# A minibinder for a bacterial 2Fe-2S protein

The target is a bacterial 2Fe-2S iron-sulfur cluster-binding protein.

Target sequence: MPNIKYVTPDGTALELEAIDNETVMATARRNGIAGIDGECGGEMTCCTCHVIVAPEWFAKVGGPGPEEAELLEMVPAPTPTSRLSCQLHIHEGVDGLIVRIPDSQI

The binder is an 88-residue helical miniprotein.

Starting sequence: LSVFLREVLRFIASNPSEFARNYDYVLREVLRFLERSSLDEILEFMRRLMPVIRALKRFYPKDERAIERAKQLHVEANILRMRKKRAQ

The site on the target spans a cysteine-rich loop (D37, E39, C40 and T45 to T48), a helical patch (E70, L71, E73 and M74) and the terminal I106. The binder meets it with helices 3 and 4. Nothing here is measured: every structure and every effect on binding is a computed prediction.

Each variant is made from the best design so far, the incumbent, and compared with it. Target residues are labelled as such; all others belong to the binder.

## The polar contacts of helices 3 and 4

Problem. On helix 3, R47 forms a salt bridge with target E43, and R54 with target E67 and E70. Might the R47L, R54K variant be expected to bind more poorly?

Solution. Yes, poorer binding is expected, and the starting design stays. The variant has no reliable pose. Leucine cannot form a salt bridge and lysine has less reach than arginine, so either could be responsible.

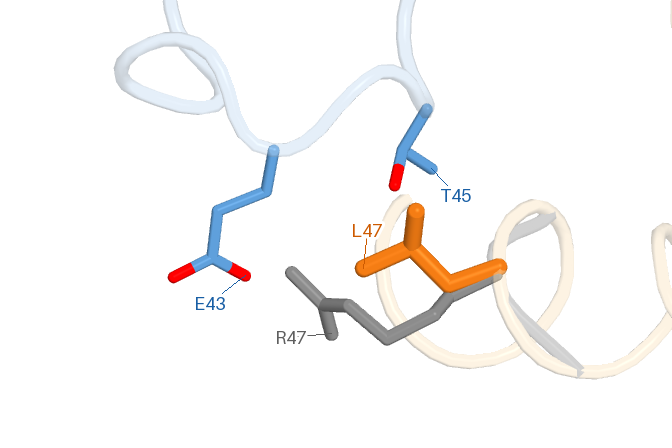
R47L near target E43 and T45, overlaid on the earlier pose, with the old side chain gray, the new one orange and target residues blue. Here and below, any dashes link polar atoms that lie close in one sampled model; the description keeps to bonds found in a majority of the models.

Problem. On helix 4, N78 hydrogen-bonds to the backbone of target C46, and M82 rests on target D37 and I106. Does the N78F, M82K variant enhance predicted binding?

Solution. No, it greatly reduces it, and no dependable pose emerges. The ring may crowd the loop, or the new charge may suit a packing position badly.

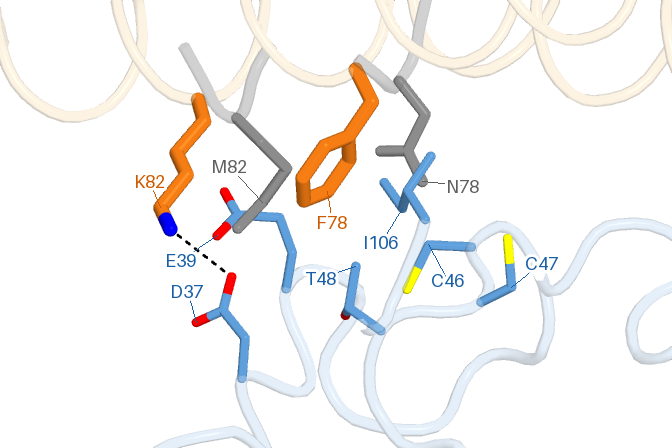
N78F and M82K with target D37, E39, C46, T48 and I106.

Problem. R81, on helix 4, forms salt bridges with target D37 and E39. Would R81I disrupt binding in the model?

Solution. No, predicted binding looks undisturbed, and the incumbent stays. I81 packs against target E39, while L43 loses touch with target C46. Either the salt bridges contribute little or the packing makes up for them.

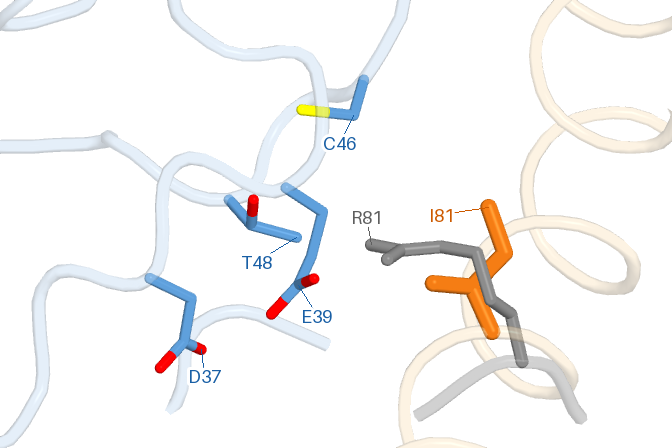
R81I with target D37, E39, C46 and T48.

Problem. H74, on helix 4, hydrogen-bonds to the backbone of target T45 and touches target M74; N78 bonds to the backbone of target C46. Do H74F and N78L together improve predicted binding?

Solution. Yes, and this variant becomes the incumbent. F74 covers target L71 and M74, and L78 packs against target E39, T48 and I106. M82 gains target E39, though K85 loses its bridge to target D37 and most contact with target E39, and L43 leaves target C46. Burying nonpolar surface probably outweighs the lost hydrogen bonds, but the credit belongs to the pair.

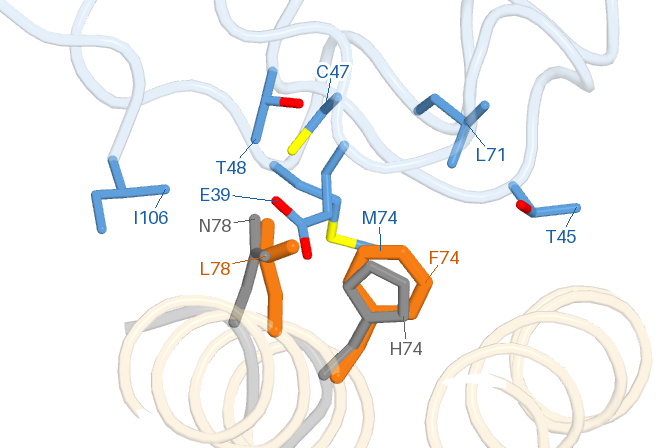
H74F and N78L with target E39, T45, T48, L71, M74 and I106.

## The cysteine loop and the helical patch

Problem. L43, on helix 3, lies against target C40, and K85, on helix 4, only grazes target E39. Might the L43F, K85R variant be expected to bind more poorly?

Solution. No; it should bind better, and it becomes the incumbent. F43 spans target E39 and C40, and R85 both packs and forms a salt bridge with target E39, although M46 leaves target C46. The larger side chains seem to enclose the glutamate more fully; their separate shares are unknown.

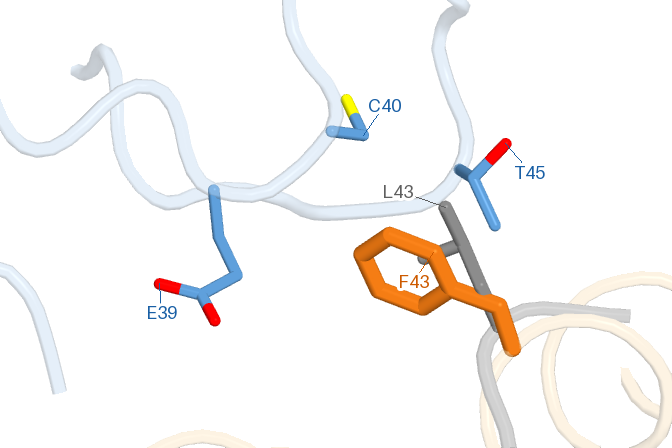
L43F with target E39, C40 and T45.

Problem. M50, on helix 3, lies across target E70, L71 and M74, while M82 now touches target D37, E39, T48 and I106. Does the M50Q, M82F variant enhance predicted binding?

Solution. No, it sharply reduces it. Q50 merely brushes target M44, T45 and L71, and F82 misses target T48. A polar amide probably suits the nonpolar patch badly, and a rigid ring may fit less closely than methionine.

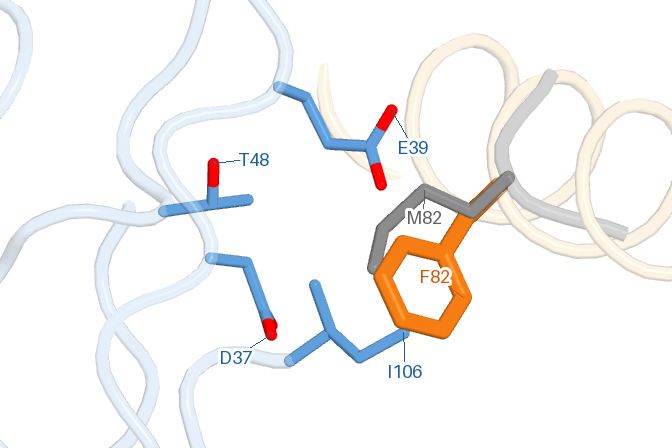
M82F with target D37, E39, T48 and I106.

Problem. On helix 3, R47 now rests on target T45, and L56 makes no lasting target contact. Would R47K with L56I disrupt predicted binding?

Solution. No, it looks about the same, so the incumbent stays. K47 keeps the contact with target T45 and I56 stays out of the interface, though L78 loses target I106. Both conservative changes appear tolerated.

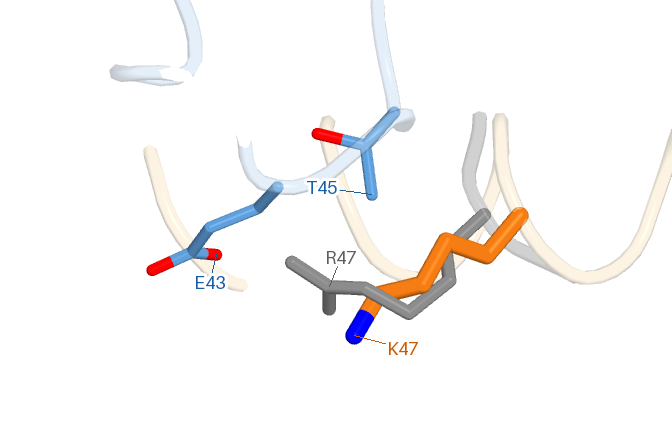
R47K with target E43 and T45.

Problem. K57, on helix 3, pairs with target E73, and V75, on helix 4, touches target M74. Do K57N and V75G improve predicted binding?

Solution. No, they make it much worse, leaving no trustworthy pose. Asparagine removes the charge, while glycine removes a packing side chain and tends to destabilize helices. Either could explain the loss.

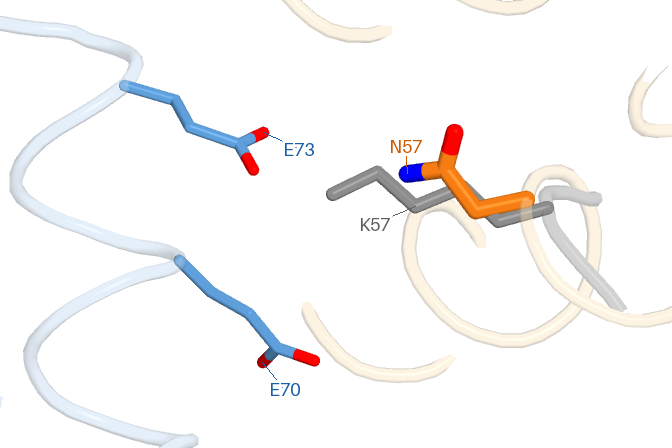
K57N near target E70 and E73, overlaid on the earlier pose.

Problem. L78 sits against target T48 and I106. Might the L78N variant, which restores the starting residue, be expected to bind more poorly?

Solution. Yes, far poorer binding is expected, with no reliable pose. This lone substitution shows that the incumbent depends on leucine here, probably for its nonpolar packing.

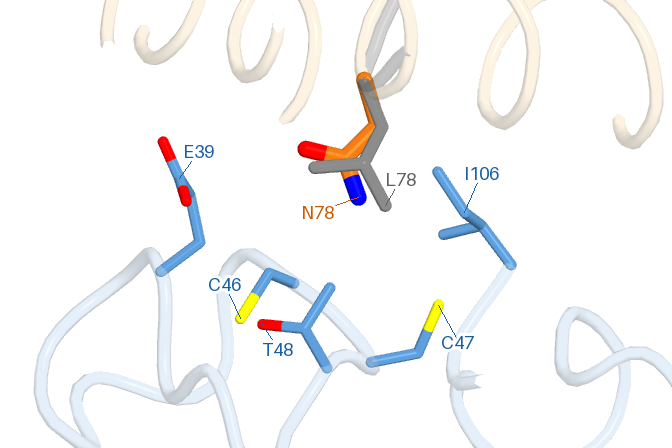
L78N near target E39, C46, T48 and I106, overlaid on the earlier pose.

Problem. F43 covers target E39 and C40, and M82 touches target D37, E39, T48 and I106. Does the F43H, M82F variant enhance predicted binding?

Solution. No, it greatly reduces it. H43 trades its packing for a hydrogen bond to target T45. Neither F82 nor L78 reaches target T48, and K71 stops packing on target E73. Lost packing is a plausible cause, but M82F again comes with a partner and cannot be blamed alone.

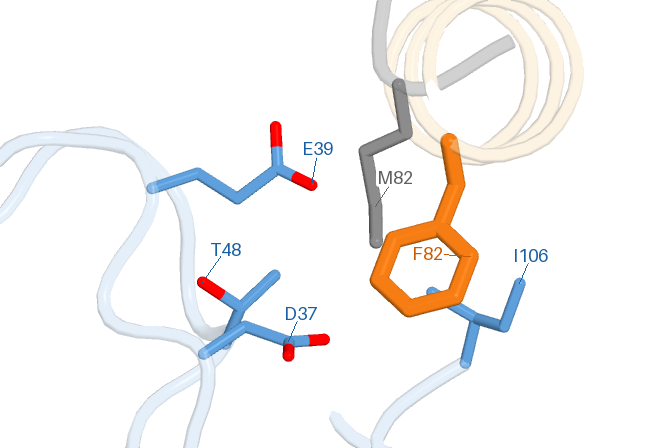
M82F with target D37, E39, T48 and I106.

Problem. L78 contacts target T48 and I106. Would L78F disrupt predicted binding?

Solution. Yes, severely, and the model settles on no clear pose. With asparagine also disfavored, the position appears to need both nonpolar character and roughly the size of leucine.

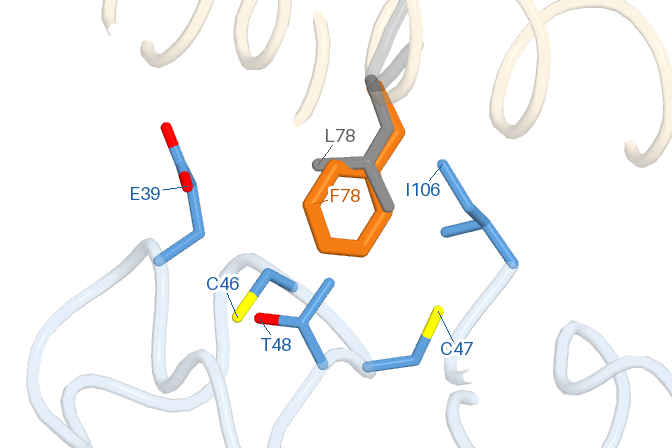
L78F near target E39, C46, T48 and I106, overlaid on the earlier pose.

Problem. On helix 4, I79 touches target I106, and R85 packs and pairs with target E39. Do I79E and R85W improve predicted binding?

Solution. No, they make it far worse, and the pose is uncertain. The pair puts an acid at a nonpolar contact and removes a salt bridge, both plausible costs on this acidic surface.

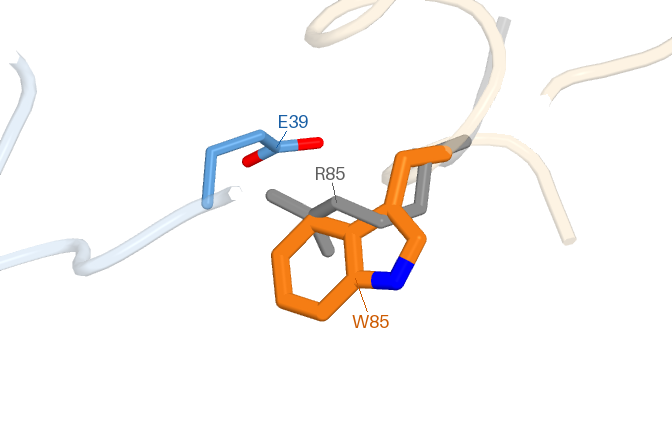
R85W near target E39, overlaid on the earlier pose.

Problem. F43 covers target E39 and C40, and F74 covers target L71 and M74. Might the F43L, F74Y variant be expected to bind more poorly?

Solution. Yes, poorer binding is expected. L43 keeps only target C40. Y74 keeps target M74 and hydrogen-bonds to the backbone of target T45, as histidine did, but loses target L71. R81 gains a bond to the backbone of target E39, and K71 loses packing on target E73. The new hydrogen bonds apparently do not repay the lost packing.

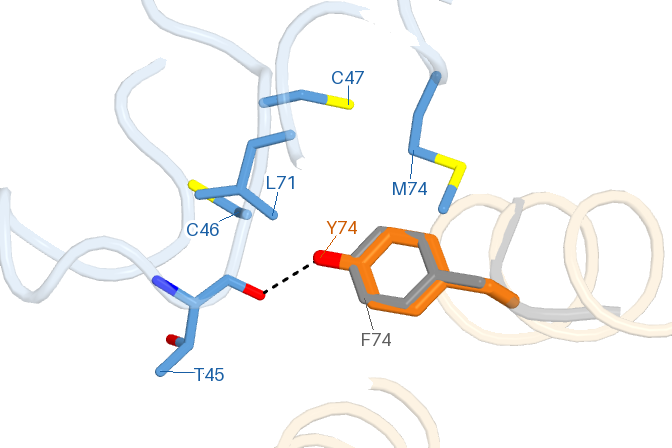
F74Y with target T45, C46, L71 and M74.

## Around the acidic side chains

Problem. M82 reaches target D37, E39, T48 and I106. Does the M82L variant enhance predicted binding?

Solution. No, it reduces it. L82 retains only target E39 and I106. Leucine is also nonpolar, so the longer, flexible chain of methionine is probably what matters.

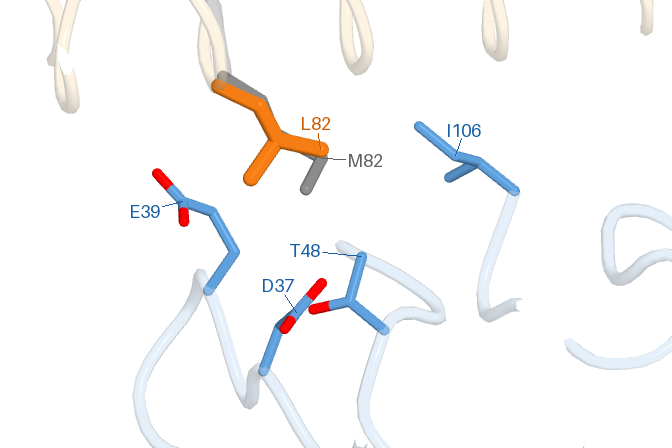
M82L with target D37, E39, T48 and I106.

Problem. R47 rests on target T45, and K57 pairs with target E73. Would R47K with K57E disrupt predicted binding?

Solution. Yes, badly. K47 keeps its contact, but E57 sits close to the like charges of target E70 and E73, and K71 loses packing on target E73. Since R47K was tolerated earlier, repulsion at position 57 is the likely cause.

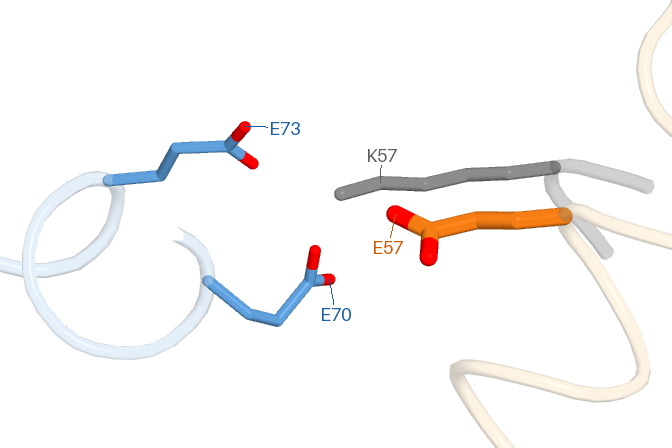
K57E with target E70 and E73.

Problem. M82 lies among target D37, E39, T48 and I106. Does M82E improve predicted binding?

Solution. No, it makes it much worse, with no dependable pose. Glutamate has a similar length but would bring negative charge beside two target acids, which probably repel it.

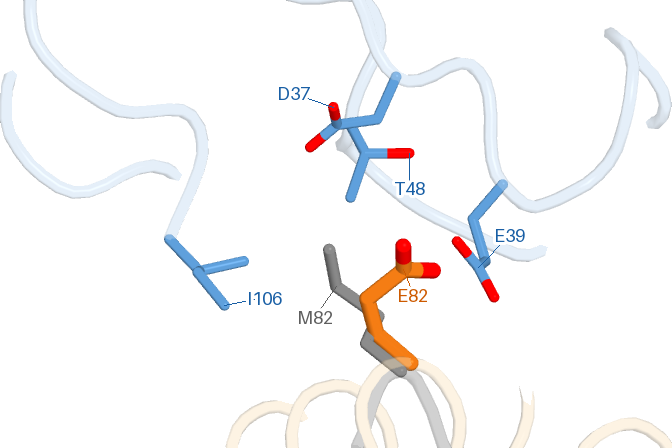
M82E near target D37, E39, T48 and I106, overlaid on the earlier pose.

Problem. R81 now forms a salt bridge with target E39. Might the R81K variant be expected to bind more poorly?

Solution. Yes, much poorer binding is expected. K81 keeps the bridge, while F43 loses packing on target E39 and K71 on target E73. These small shifts do not readily explain so large a drop, especially as isoleucine was tolerated in the starting design.

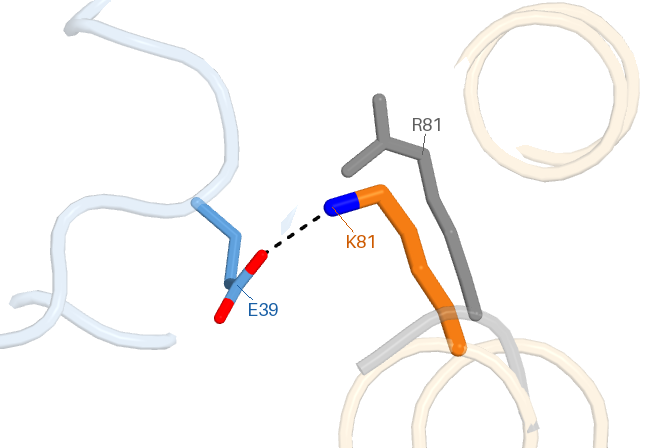
R81K with target E39.

Problem. K71, on helix 4, packs on target E73 and M74 and forms a salt bridge with the former. Does the K71R variant enhance predicted binding?

Solution. No, it reduces it. R71 keeps the bridge and touches target M74, but no longer packs on target E73. The slimmer lysine may lie better along this helix.

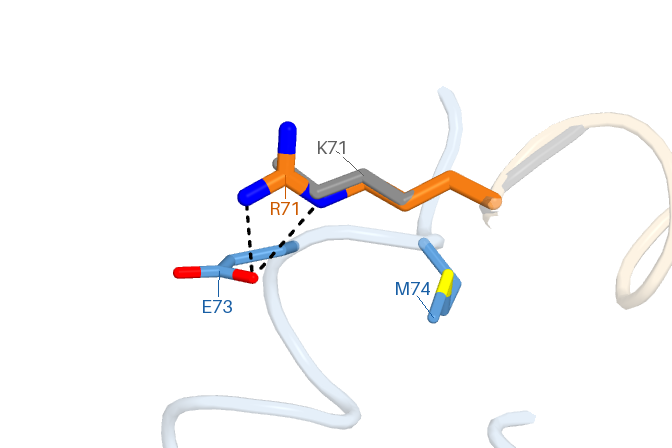
K71R with target E73 and M74.

Problem. R81 pairs with target E39. Would R81H disrupt predicted binding?

Solution. No, it enhances it, and the variant becomes the incumbent. H81 both hydrogen-bonds to target E39 and packs against it. Isoleucine offered only packing and lysine only the salt bridge, so a close fit combined with a polar bond may matter more than charge.

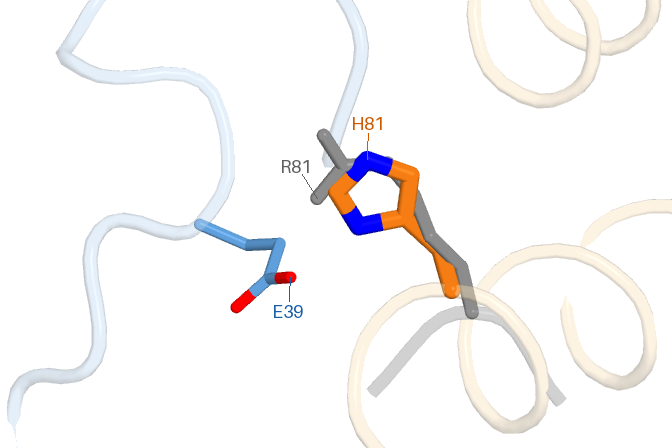
R81H with target E39.

## What the target wants

The best design carries L43F, H74F, N78L, R81H and K85R. It is predicted to bind far better than the starting design, with a confidently modelled interface.

Final sequence: LSVFLREVLRFIASNPSEFARNYDYVLREVLRFLERSSLDEIFEFMRRLMPVIRALKRFYPKDERAIERAKQLFVEALILHMRKRRAQ

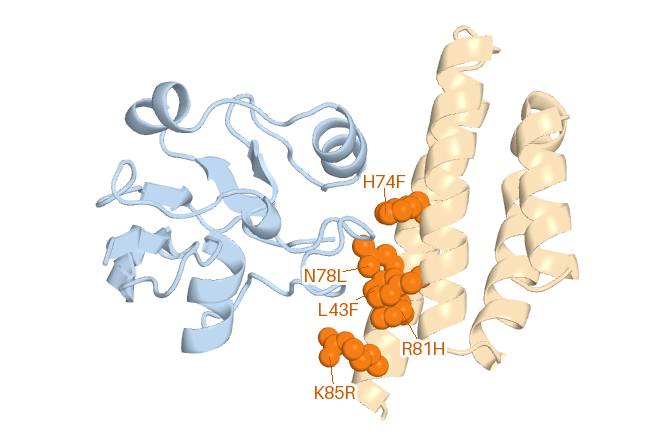
The final complex, with the target pale blue, the binder pale orange and side chains that differ from the start as orange spheres.

The predictions favor a closely fitted nonpolar center. F74 and M50 cover target L71 and M74, L78 sits against target T48, and I79 meets target I106. M82 reaches across target D37, E39, T48 and I106, and F43 covers target E39 and C40. Single substitutions support leucine at 78 and methionine at 82 most directly; the evidence for the others comes from pairs.

Around that center, the predictions favor basic or hydrogen-bonding partners for the target's acids: R54 for target E70, K57 and K71 for target E73, and H81 and R85 for target E39. Position 47 appears to accept arginine or lysine.

They disfavor acids at 57 and 82, asparagine or phenylalanine at 78, and trading central packing for hydrogen bonds. Even swaps that keep the charge, such as K71R and R81K, can weaken predicted binding, so shape needs as much attention as chemistry.